# A helical minibinder against a Tn4371-family protein

The target, a bacterial protein involved in integration and excision of Tn4371-family integrative conjugative elements: MTLKLDKLPDREAVKITFTADAELKAALNDYAEIYRRAYGQKESVADLIPFMLEAFMNADPSFKRARKELSDTRPSSTATQAKEA

The starting binder, 93 residues long: SMSVEEYEEQIEDLNILLRIERAHLAQLRANLARTQREYRAAAGDPAKQAQYQSEIDDLRRNIREQQGTIRHAERVLREAQAELRAERARTGQ

Predicted structure:
């Protein structure tokens, strides 16, 4: 049996692009400025967002459990049939 | 080289961030307690207990990391408070 990586290694960076409305962009900038004033260290919005998302997603194991269930049902033709519907 | 006002702003901002971090710790602890109850309720189902044990281990690690973040912020806050006291003494405020 050949073991293959099912996902990217943790050290490999993958670029994710998304559109935020002006209100969200302003709030993210404000958070970064509050962070800078509090710690005396500048952290970019780009560096803070992955941390916030990981904290959100890792806080409740129900999400990890659901991901495992998705992975356990994914490997074959079911996704192809859903695409046809 | 910070003024009294600048230290006061830093302290206010640290308190804002600490409230956020403490709320996240409370969420992690609530999720841990719930997952521990699910583990106990799954007695007789080794596969579910193994899954819940893995989740408990992850939550305990996340809680330790969050506690470290909070302890670091508390150290910075104590330092800022000491600097504010020194600056007030220097400037007569």
């Amino acid at each position: 049996m050949t073991l293959k990586l099912d996902k990217l290694p943790d050290r490999e960076a993958v670029k994710i692009t998304f559109t935020a409305d002006a209100e969200l962009k302003a709030a993210l900038n404000d958070y970064a400025e509050i962070y800078r004033r509090a710690y005396g260290q500048k952290e970019s919005v780009a560096d803070l967002i992955p941390f916030m998302l990981e904290a959100f997603m890792n806080a409740d194991p129900s999400f990890k459990r659901a991901r495992k269930e998705l992975s356990d049902t994914r490997p074959s033709s079911t996704a192809t049939q859903a695409k046809e519907a | 080289s910070m003024s009294v006002e600048e230290y006061e702003e830093q302290i206010e901002d640290l308190n804002i961030l600490l409230r956020i971090e403490r709320a996240h710790l409370a969420q992690l602890r609530a999720n841990l307690a719930r997952t521990q109850r699910e583990y106990r309720a799954a007695a007789g189902d080794p596969a579910k207990q193994a899954q819940y044990q893995s989740e408990i281990d992850d939550l305990r690690r996340n809680i330790r990391e969050q506690q470290g973040t909070i302890r670091h912020a508390e150290r910075v806050l104590r330092e800022a408070q000491a600097e504010l006291r020194a600056e007030r003494a220097r400037t007569g405020q």

The site is mostly helical. Target Y31, I34, Y35, R37, A38 and Y39 form one patch, while another runs from A55 past loop residue D60 to K64, R65 and K68. Binder helix 1 spans both, with helix 2 alongside.

Nothing here is measured: every structure and every effect on binding comes from a model. Swaps are always in the binder, and each mutant is built on and compared with the incumbent, the best design so far.

## Contacts along helix 1

Could R34I/E38D boost the binder's affinity? Prediction: no, it likely reduces it sharply.

Binder R34 and E38 form salt bridges with target D60 and R65, respectively. Isoleucine has no charge and aspartate has less reach, so both bridges may suffer. The mutant has no reliable modelled pose.

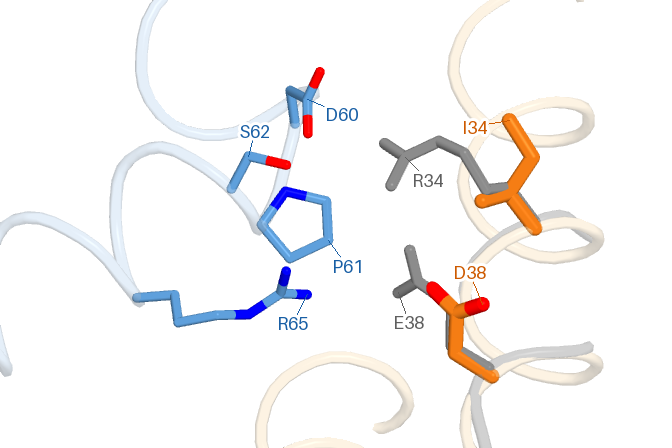
R34I/E38D laid onto the earlier pose near target D60 and R65, with old side chains gray, new ones orange and target residues blue. Each close-up shows one of several predicted models, with close polar atoms joined by dashes; the description keeps to bonds found in a majority of the models.

Does the binder bind better with H24W/L59I? Prediction: no, far worse.

Binder H24 rests against target A55, and L59, on helix 2, against target P61. Tryptophan may be too bulky, or isoleucine's branch may fit poorly, but the model cannot place this mutant with confidence.

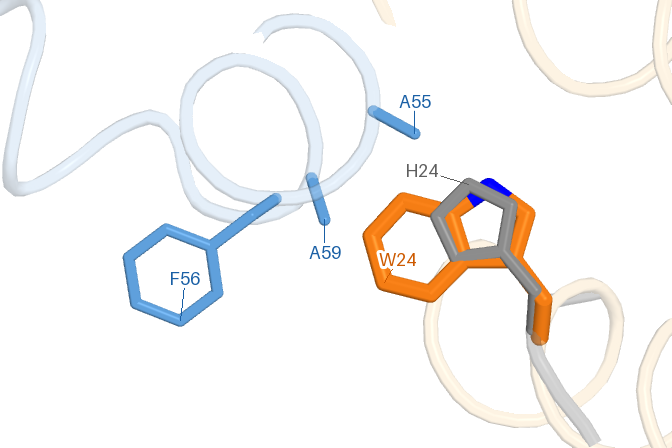
H24W laid onto the earlier pose beside target A55, F56 and A59.

Which binds more strongly, L17I/E38R or the incumbent? Prediction: the incumbent, by far.

Binder L17 nestles among target Y31, I34 and Y39, and isoleucine changes that shape. E38R puts a positive charge opposite target R65. Either could explain why no dependable pose emerges.

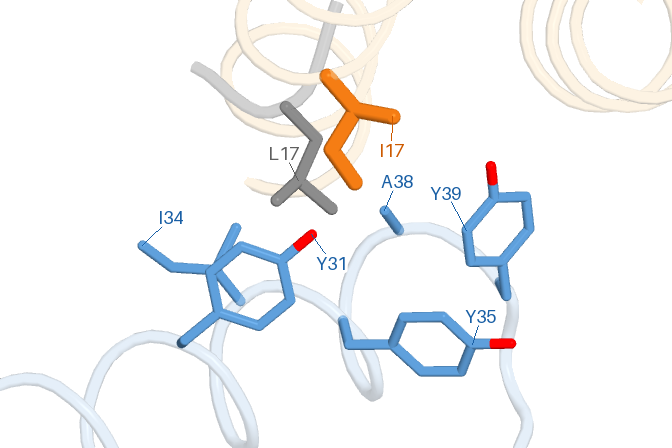
L17I among target Y31, I34, Y35, A38 and Y39.

## Helix 2 and its neighbours

Does Q51E/N62Q retain less affinity than the incumbent? Prediction: no, it holds more.

Binder Q62 keeps asparagine's hydrogen bond to the backbone of target N58 and, being longer, also packs against that residue. Position 51 only grazes target R65 before and after, though its new negative charge may suit that basic neighbourhood. Both swaps carry forward.

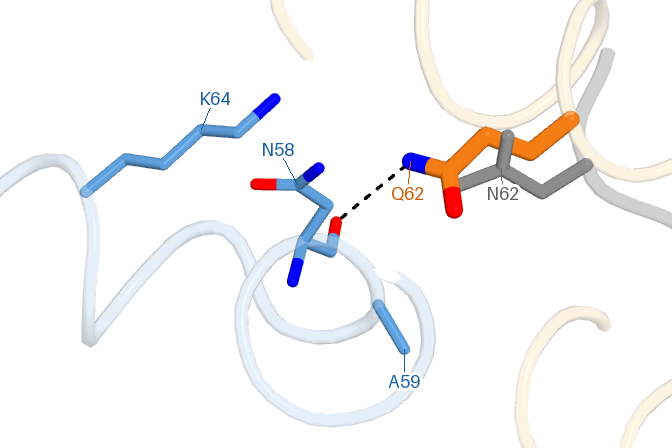
N62Q beside target N58, A59 and K64.

Does I20V/E51K bind more tightly? Prediction: no, binding is much weaker.

Binder I20 just brushes target Y31, and valine is shorter still. Lysine at 51 may repel target R65, although the mutant's placement is too uncertain to confirm it.

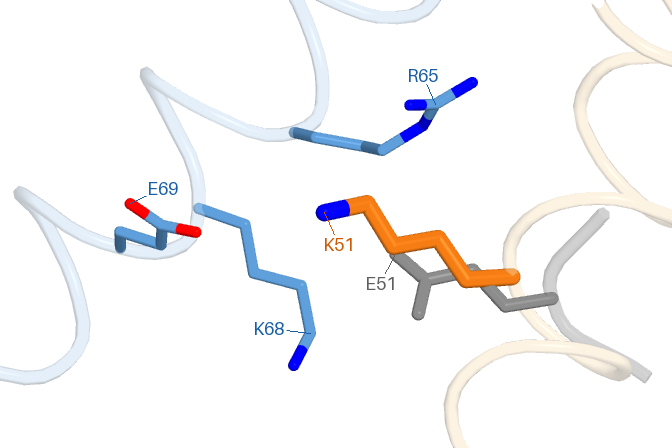
E51K laid onto the earlier pose near target R65, K68 and E69.

Could L14I/E65A strengthen binding? Prediction: no, it likely stays level.

Binder L14 touches target A38 and Y39, whereas isoleucine reaches only A38. Alanine at binder position 65 gives up a salt bridge with target K7, outside the main site. These contacts seem dispensable here, but the incumbent stays.

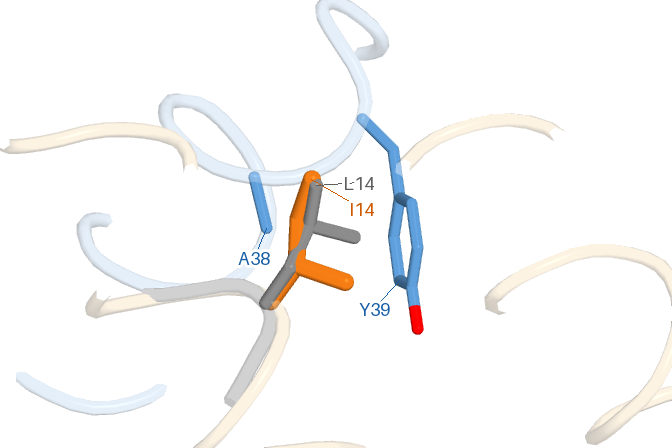
L14I beside target A38 and Y39.

Is binding better with R61L/A73L? Prediction: no, much worse.

Removing binder R61 should ease repulsion from target K7. However, binder A73 lies against target Y39, where leucine may lack room. Without a trustworthy pose, crowding remains a guess.

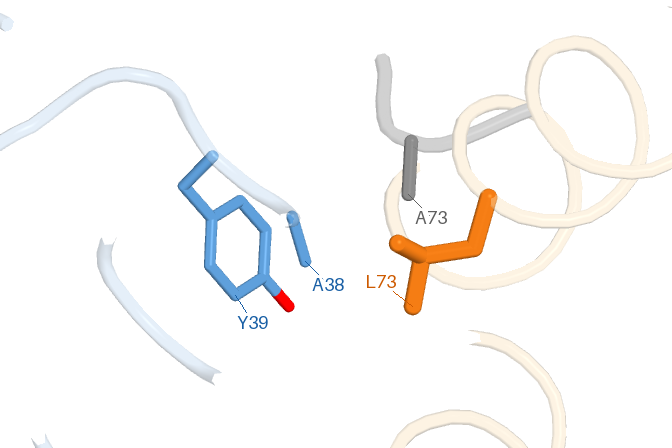
A73L near target A38 and Y39.

How does L59R/T69K rank against the incumbent? Prediction: the incumbent binds far more strongly.

Arginine replaces the binder leucine covering target P61, and lysine replaces a threonine that skims target K4. Both bring positive charge toward basic parts of the target, which may be why the model settles on no clear pose.

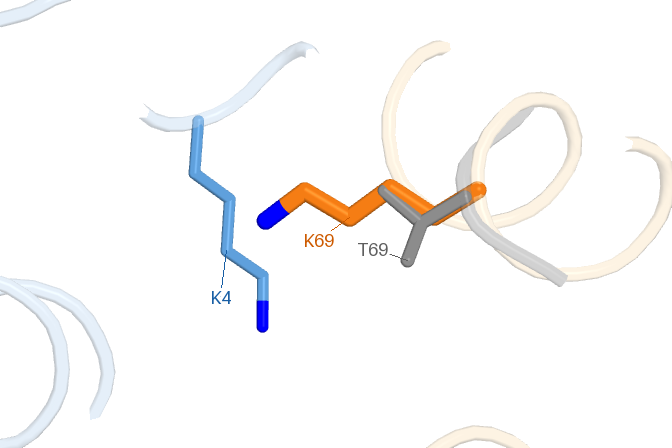
T69K laid onto the earlier pose near target K4.

## Charge pairs around target K4 and R65

Does E21S/E38L retain less affinity? Prediction: yes, far less.

The swaps remove binder salt bridges with target K4 and R65, and the complex is no longer confidently modelled. Aspartate, arginine and leucine at 38 all accompany large predicted losses, suggesting that glutamate's charge and reach both matter, though it never changes alone.

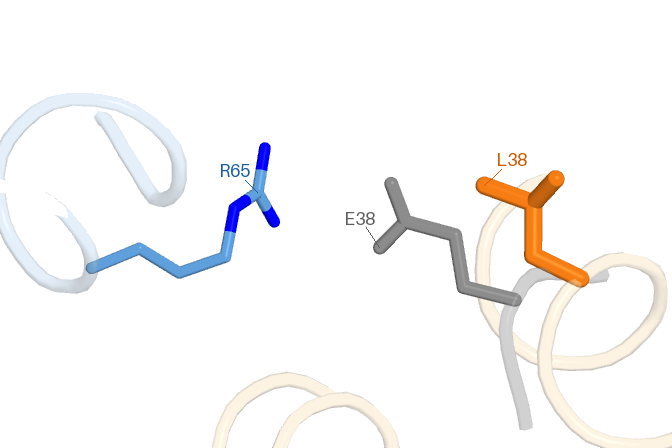
E38L opposite target R65.

Does E21Y/E55D bind more tightly than the incumbent? Prediction: yes, it does.

Binder position 21 trades its bridge with target K4 for a hydrogen bond to target Y39. The shorter D55 stops packing against target R65 but keeps that salt bridge and its contact with P61, and adds a bridge to K64. Binder E51 now leans on target R65, while L14 loses target Y39. One acid serving two bases may help, as may the tyrosine. Both swaps carry forward.

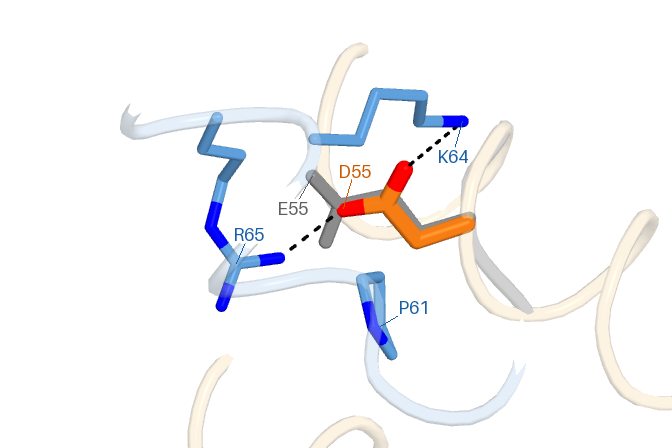
E55D with target P61, K64 and R65.

## The surfaces around target A38 and A55

Could D13A/H24F boost affinity? Prediction: yes, it likely does.

Binder A13 gives up aspartate's bridge with target R37 but still packs against I34, R37 and A38. Binder F24 extends histidine's contact with target A55 to A59. Binder L14, I16 and L17 gain contacts with target Y39, I34 and Y35, respectively, while E9's bridge to target R37 and Y21's hydrogen bond disappear. Closer nonpolar packing seems to outweigh the polar losses. This mutant becomes the incumbent.

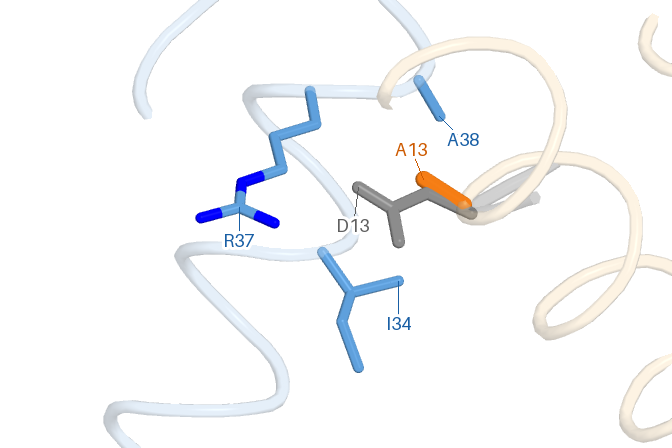
D13A against target I34, R37 and A38.

Does the binder do better with Y21L/R34K? Prediction: no, it binds worse.

Binder Y21 lightly touches target Y31, Y35 and Y39, while leucine makes no lasting contact. K34 exchanges arginine's bridge with target D60 for a hydrogen bond to S62, and sits near the like-charged R65. Binder E9, L14 and L17 also lose packing. Keeping the charge at 34 does not preserve the bridge.

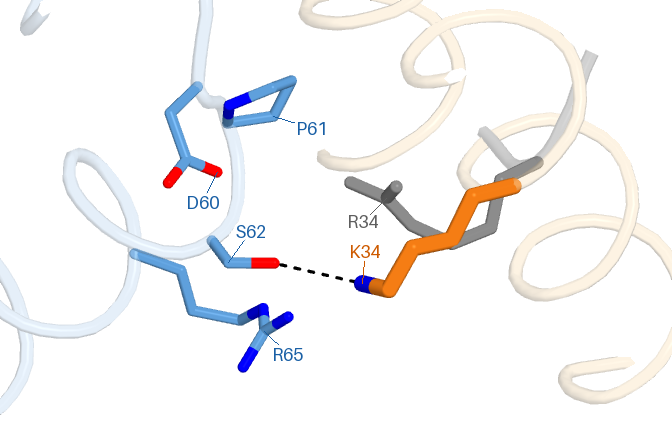
R34K near target D60, P61, S62 and R65.

Which is stronger, A13K/V76Y or the incumbent? Prediction: the incumbent, by a wide margin.

Binder K13 still meets target I34, R37 and A38, and Y76, like valine, meets target Y39. Binder Q62 loses its packing on target N58. These contacts hardly explain the drop, although lysine beside R37 or tyrosine's bulk could contribute.

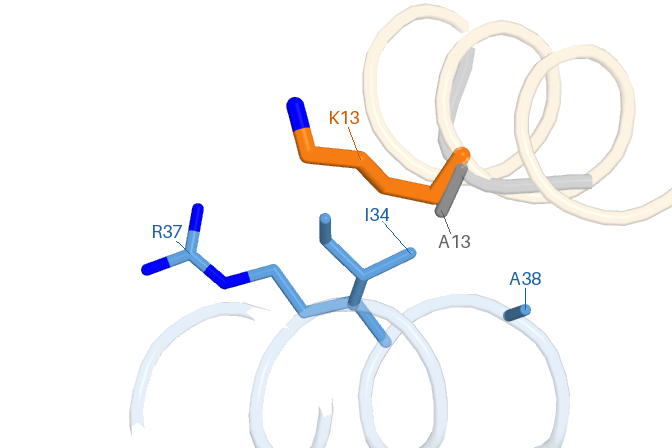
A13K against target I34, R37 and A38.

Does L14R/A73V hold less affinity? Prediction: yes, much less.

Binder R14 keeps target A38 and hydrogen-bonds to its backbone, but loses Y39. Binder Q10 loses its own hold on that alanine, and L17 trades target Y35 for A38. Binder Y21 regains its bond to target Y39, which position 73 only grazes with either side chain. Since L14I also loses Y39 without apparent cost, arginine's disturbance of its neighbours or the larger residue at 73 seems a likelier cause.

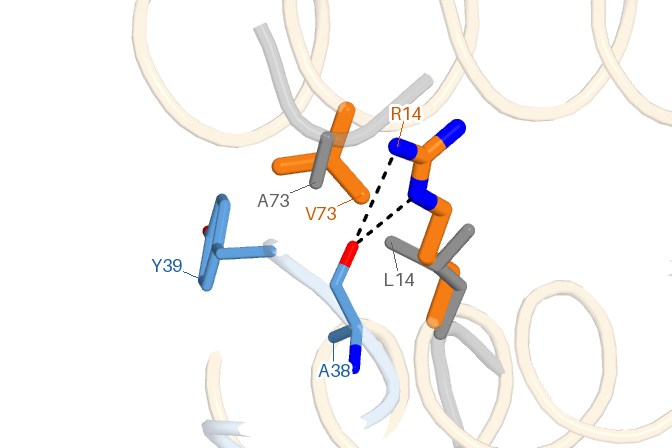
L14R/A73V beside target A38 and Y39.

Does A13D/Y21F bind more tightly? Prediction: no, binding is weaker.

Binder D13 and E9 bridge to target R37 again, but position 13 loses target A38, and binder L14, I16 and L17 shed the contacts gained with D13A/H24F. Binder F21, lacking the hydroxyl, no longer brushes target Y35. Because F24 remains, this reversal hints that alanine at 13 permits the closer packing.

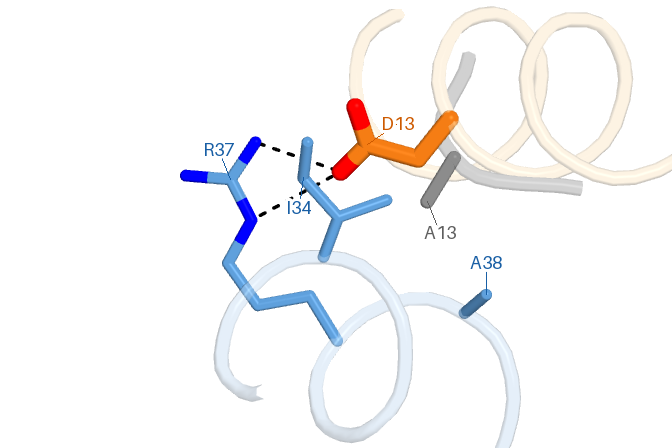
A13D near target I34, R37 and A38.

Could F24I/H72Q improve binding? Prediction: no, it likely reduces it greatly.

Binder I24 fails to keep phenylalanine's contacts with target A55 and A59, and Q72 loses histidine's faint touch on target Y39. Binder E9 also leaves target R37. Alongside H24W, this suggests that position 24 suits a single flat ring.

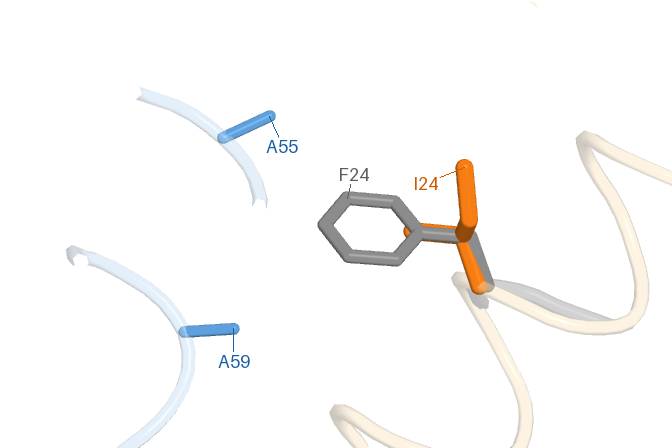
F24I opposite target A55 and A59.

## What the target wants

The best design carries D13A/E21Y/H24F/Q51E/E55D/N62Q. It has a confidently modelled interface and is predicted to bind far better than the start: SMSVEEYEEQIEALNILLRIYRAFLAQLRANLARTQREYRAAAGDPAKQAEYQSDIDDLRRQIREQQGTIRHAERVLREAQAELRAERARTGQ

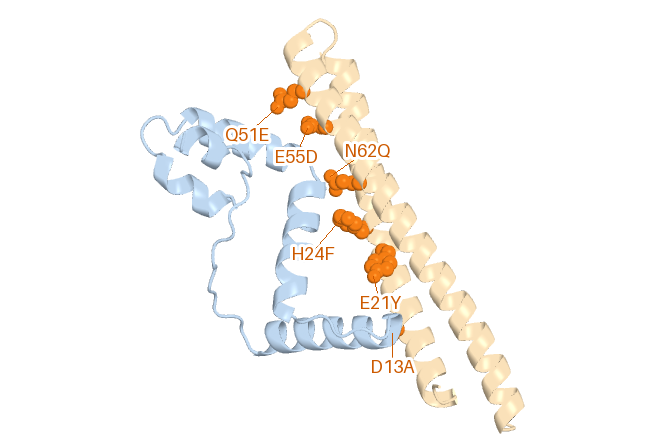
The final complex, with the target pale blue, the binder pale orange and side chains that differ from the start as orange spheres.

Every swap comes in a pair, so individual preferences are inferences. Against the target patch from Y31 to Y39, the predictions favor close nonpolar packing: a small binder A13, aliphatic L14, I16, L17 and V76, and Y21 at the edge. Across target A55, A59 and P61, they favor binder F24, L28 and L59.

Binder Q10, N31 and Q62 supply amides that hydrogen-bond to the target backbone. The charged patch favors matched partners: binder R34 for target D60, E38 for R65, and D55 for K64 and R65, with E51 and Y52 nearby.

The predictions argue against new positive charges near the target's basic residues, extra bulk at binder positions 73 and 76, and regaining salt bridges to target R37 at the expense of packing.